Mutational analysis of a minibinder designed against uroporphyrin-III C-methyltransferase

The target was a bacterial uroporphyrin-III C-methyltransferase.

Target sequence: MKIRLKRAYDAPQDDDGFRILVDRLWPRGVARDSARIDLWLKEIAPGDELRKWFAHEPAKWTEFRDRYFQELGDNPDAVGQLMMHVRRGLVTLVYGAKDREHNNAVALKEYLEKYLYCQMDN

Starting binder sequence: QLSKRFKEKLEVALEKIRKAIRKGKPLKIKFVEGEYDGDPFRVLTVNKFIFIFEEKEAEAIKKAVKKVLKKQ

Structure prediction before any mutation:
Amino acid sequence: MKIRLKRAYDAPQDDDGFRILVDRLWPRGVARDSARIDLWLKEIAPGDELRKWFAHEPAKWTEFRDRYFQELGDNPDAVGQLMMHVRRGLVTLVYGAKDREHNNAVALKEYLEKYLYCQMDN
Amino acid sequence: QLSKRFKEKLEVALEKIRKAIRKGKPLKIKFVEGEYDGDPFRVLTVNKFIFIFEEKEAEAIKKAVKKVLKKQ
């Protein structure tokens, strides 16, 4: 399973594969024509209450992850849609947050790596 | 005909259900039969754990989950 992360403000690259924006809100100042977003899957983003509570505060990271993981488990349709693209090839999760280590895309990737049973190897 | 890999993945899910019941923990189960861009997907969640299955496996999943919950 190949999942990459990239900030919306970093230049798109041809080898990014399928680019999925996983934020609730479109990133400010990013033109839609140039963003090369193949899918805006806002349903997978943290809920508004959780997003506003977290407010990019690193001290809240562990609780943010735990609460977001619960939201993801409650949203099988959005996770299912994401996984249809991941099965087809490389996916780049695109996010707007300035903090490259403590954001929703990082948490989503971790969720898929730790709690997802998609294909059992031999 | 259902594969060995399917049966092993399903058993992992069923054991998570059984464990939650044994420990008296909250249990939330969802099964979604969806489609995206012409491709069907079947997703079972047990609390935060999520299992991706194939369309042909859906009836076996429903039957197995119902059976585990019925033993209560």

All structures and outcomes were computed by a structure prediction model, and binding was never measured.

The first variant, K28F+V43L, was predicted to impair binding severely, so the starting design remained the incumbent. Phenylalanine at loop position 28 gave up the lysine's salt bridge to target Asp74, while leucine in strand 2 still lay against target Pro76. Binder Lys30 and Thr45 also lost hydrogen bonds to the target backbone. The missing charge pair was a plausible cause, but neither mutation was tested alone.

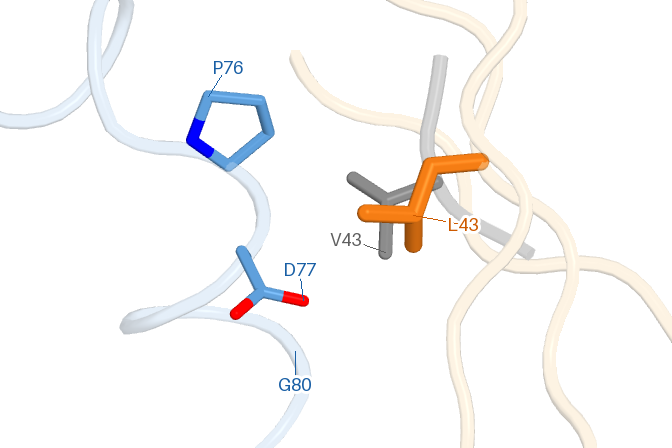
V43L beside target Pro76, Asp77 and Gly80, with the old side chain gray, the new one orange and target residues blue. The close-ups each come from a single predicted structure, whose polar contacts are dashed; the description keeps to bonds found in a majority of the models.

K9L, in helix 1, outperformed the starting design in silico and became the incumbent. Lysine had touched target Tyr117 and hydrogen-bonded to the Cys118 backbone, whereas leucine lay along Tyr117, Cys118 and Gln119. Binder Ile52 and Glu54 gained backbone hydrogen bonds with target Gln119, although Glu54 lost its salt bridge to target Arg87. A nonpolar side chain may have helped seat this target segment against binder strand 3.

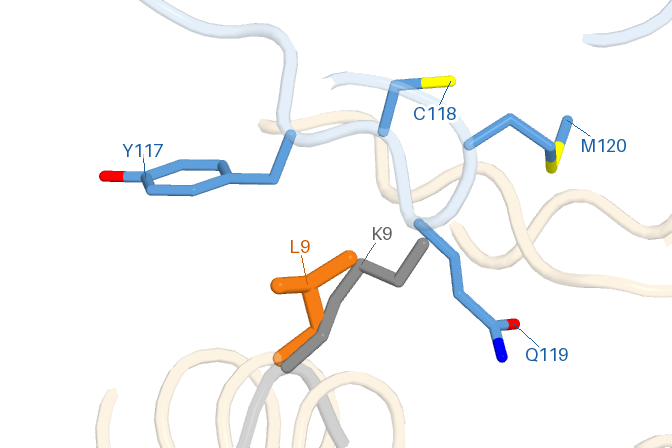
K9L beside target Tyr117, Cys118, Gln119 and Met120.

Y36A+P40Q left predicted binding about the same and was not kept. Alanine in strand 1 retained the tyrosine's contacts with target Gln81 and Met84 but lost His85, suggesting that the hydrogen bond to that histidine was dispensable. Position 40, in strand 2, only grazed target Met84 with either residue.

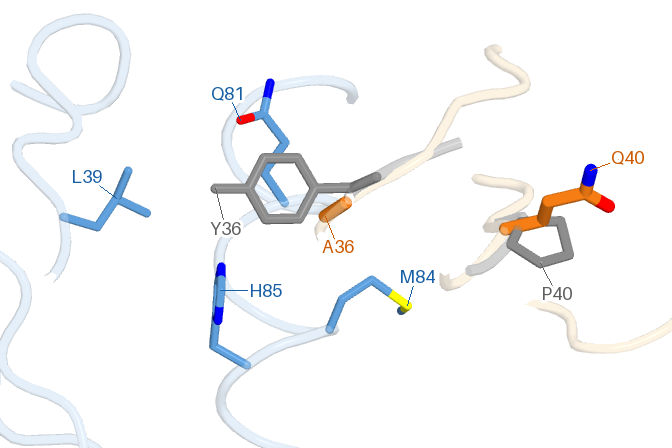
Y36A+P40Q with target Gln81, Met84 and His85.

By the model, L9K+E54G was far less likely to bind and was discarded. The restored lysine reached only target Tyr117, and glycine in strand 3 lost the glutamate's contacts with target Gln119 and Met120. Backbone pairing between binder Ile52 and target Gln119 also disappeared, consistent with fraying at this end of the strand.

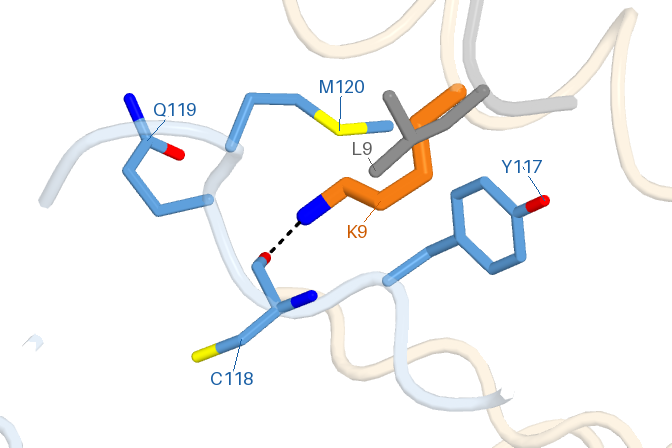
L9K beside target Tyr117, Cys118, Gln119 and Met120.

The loop mutation D37Q was neutral in silico and was not adopted. A hydrogen bond replaced the salt bridge to target Arg88, so an uncharged polar partner appeared sufficient there.

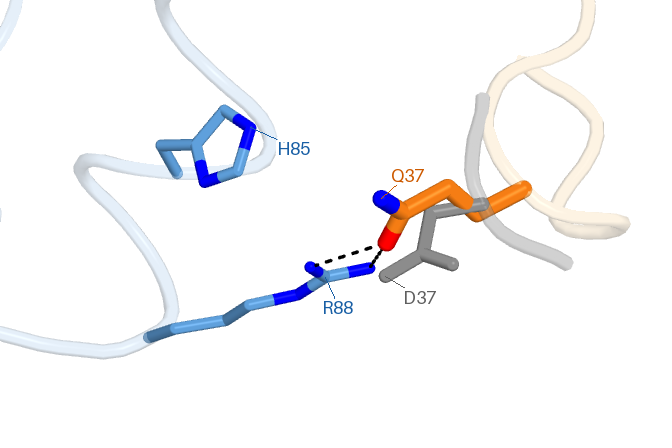
D37Q with target His85 and Arg88.

L9M performed about as well as the incumbent in silico, and leucine stayed. Methionine covered the same target residues, Tyr117 through Gln119, as might be expected of a similarly sized nonpolar side chain.

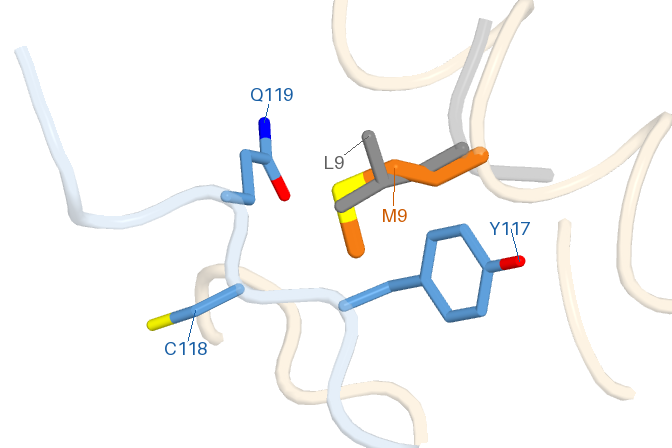
L9M beside target Tyr117, Cys118 and Gln119.

V32R, in strand 1, was predicted to impair binding greatly and was rejected. Arginine kept the valine's contact with target Pro76 and added a salt bridge to Asp77. However, binder Phe41 lost contact with that aspartate, and binder Glu54 with target Gln119. The new charge pair apparently could not offset these disturbances.

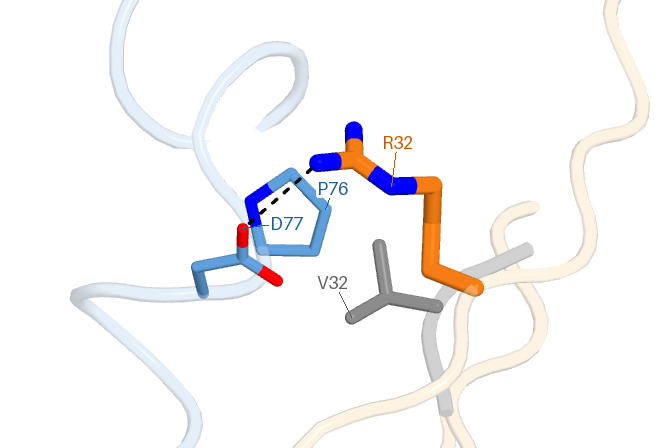
V32R with target Pro76 and Asp77.

G34I+Y36F, both in strand 1, was predicted to improve binding and was carried forward with K9L. Where glycine had made no lasting contact, isoleucine reached target Asp77 and Gly80. Phenylalanine lacked the tyrosine's hydrogen bond to target His85 but rested against Met84, His85 and Arg88. Broader nonpolar coverage of this target helix may have helped, though the contributions were not separated.

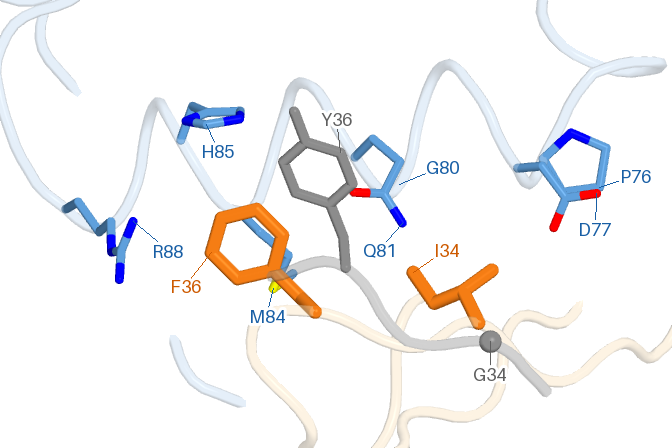
G34I+Y36F with target Asp77, Gly80, Met84, His85 and Arg88.

E33T, also in strand 1, made no appreciable difference in silico and was dropped. Glutamate had only brushed target Asp77, and threonine made no persistent contact, leaving little to gain or lose.

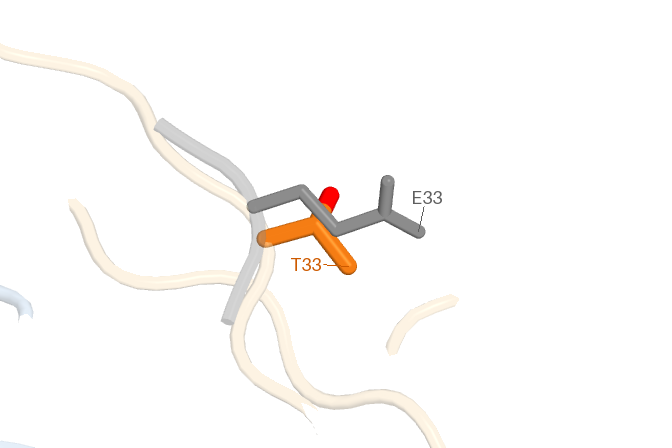
E33T on the binder.

F49L, in strand 3, underperformed heavily in silico and was not kept. Leucine still touched target Tyr115, but binder Arg5 lost its contacts with target Cys118 and Gln119, and binder Phe41 separated from target Met120. The aromatic ring may have supported the wider arrangement, although the local contacts did not explain so large an effect.

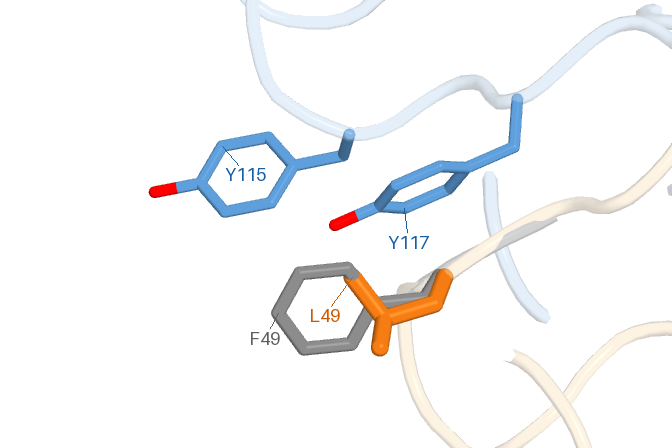
F49L beside target Tyr115 and Tyr117.

The model found K48T+I52V less likely to bind, and the incumbent stood. Threonine in the loop preserved the lysine's contacts, including a backbone hydrogen bond to target Tyr111, and added target Gln70. Valine kept the backbone pairing of strand 3 but no longer reached target Met83, Met84 or Leu116. Either the reduced nonpolar packing or the loss of lysine could have been responsible.

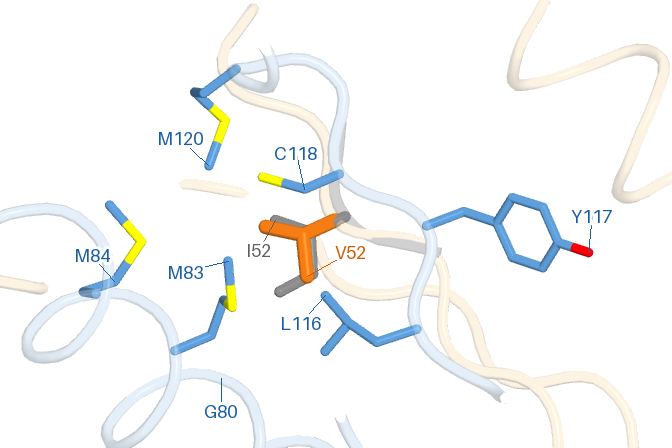
I52V with target Met83, Met84, Leu116 and Cys118.

With E57M, in helix 2, predicted binding was essentially unchanged, and glutamate was retained. A hydrogen bond to target Gln119 gave way to packing against the same residue, seemingly an even exchange.

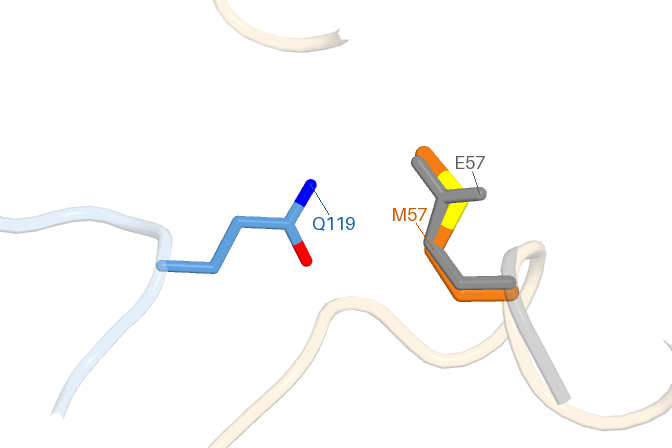
E57M beside target Gln119.

F41Y+I50H was more likely to bind, by the model, and became the incumbent. Tyrosine in strand 2 kept the phenylalanine's contacts with target Met84 and Met120. Histidine in strand 3 preserved the isoleucine's backbone pairing and its packing against target Gly73, Val79 and Tyr111. It also reached target Pro76 and Leu116 and hydrogen-bonded to Tyr111 and the Leu72 backbone, while binder Arg5 gained a salt bridge to target Asp121. Histidine plausibly satisfied polar groups in a largely nonpolar pocket, but its effect was not isolated.

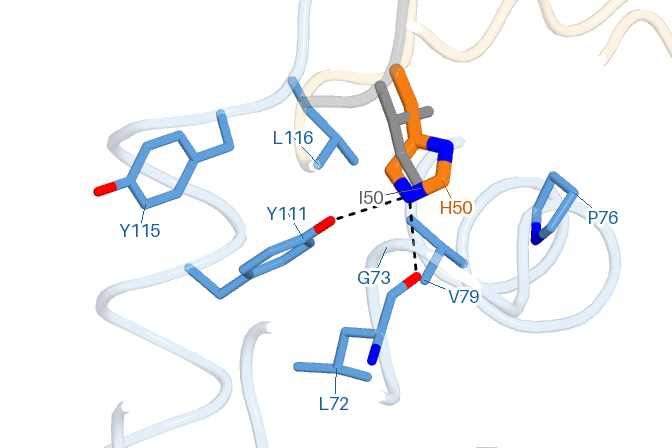
I50H among target Leu72, Gly73, Pro76, Val79, Tyr111 and Leu116.

D37E roughly matched the incumbent in silico and was not adopted. The longer acid kept the salt bridge to target Arg88, again suggesting a tolerant loop position.

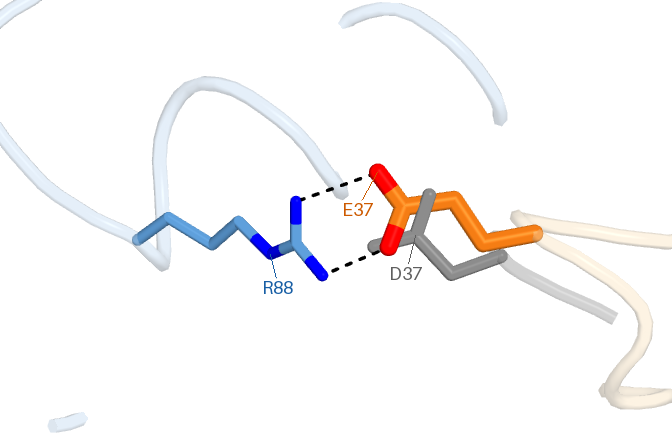
D37E beside target Arg88.

E35T+K48L was predicted to impair binding severely and was discarded. In the incumbent, Glu35 in strand 1 and Lys48 had made backbone hydrogen bonds to target Gln81 and Tyr111, respectively. The variant could not be placed reliably on the target, so its contacts offered no explanation.

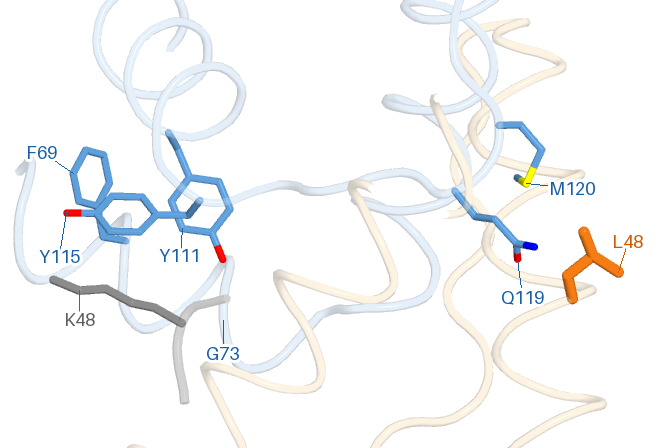
K48L from E35T+K48L, overlaid on the earlier design's pose, with target Phe69, Gly73, Tyr111 and Tyr115.

K48L alone was far less likely to bind, by the model, and was rejected. Again no dependable binding arrangement emerged, showing that this mutation sufficed without E35T. Lysine had rested against target Tyr115, and its long, charged side chain may have suited that site better than a branched nonpolar one.

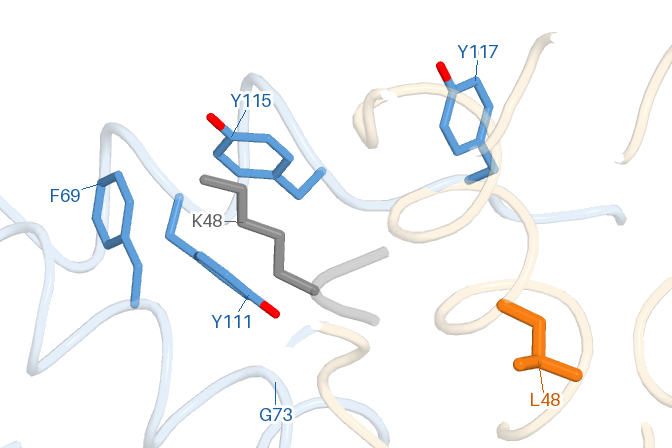
K48L overlaid on the earlier design's pose, with target Phe69, Tyr111, Tyr115 and Tyr117.

K48L+E54P underperformed by a wide margin in silico and was not kept. Leucine retained the backbone hydrogen bond to target Tyr111 but touched Gln70 instead of Tyr115. Proline, which has no backbone amide hydrogen and fits strands poorly, lost the glutamate's contacts with target Gln119 and Met120, and binder Arg5 also disengaged. Because K48L was damaging alone, the proline's share remained uncertain.

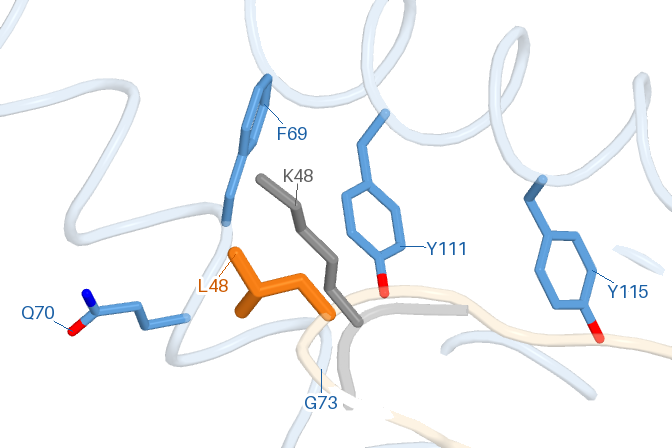
K48L from K48L+E54P, with target Phe69, Gln70, Tyr111 and Tyr115.

The best design carried K9L+G34I+Y36F+F41Y+I50H. Its interface was confidently predicted, and by the model it was far more likely to bind than the starting design.

Final binder sequence: QLSKRFKELLEVALEKIRKAIRKGKPLKIKFVEIEFDGDPYRVLTVNKFHFIFEEKEAEAIKKAVKKVLKKQ

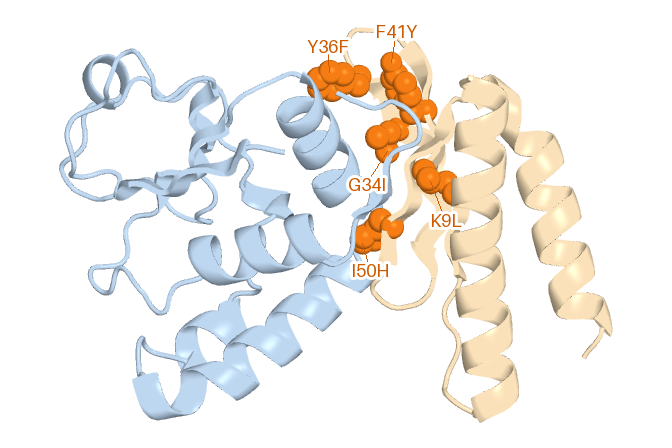
The final complex, with the target pale blue, the binder pale orange and side chains that differ from the start as orange spheres.

Overall, the predictions favored a binder whose strand 3 paired with target Tyr115, Tyr117 and Gln119 through the backbone at positions 50 and 52. Around this pairing they favored lysine at binder position 48, an aromatic ring at 49, and leucine or methionine at 9. Histidine at 50, isoleucine at 52, tyrosine at 41 and nonpolar bulk at 34 and 36 against the target helix were also preferred, though only on evidence from paired mutations. Position 37 accepted an acid or an amide opposite target Arg88, and positions 33 and 57 tolerated the changes tried. The predictions disfavored leucine at 48 or 49 and arginine in place of the compact Val32, despite its added salt bridge. Less certainly, they argued against glycine or proline at 54 and against removing the charge pair between binder Lys28 and target Asp74.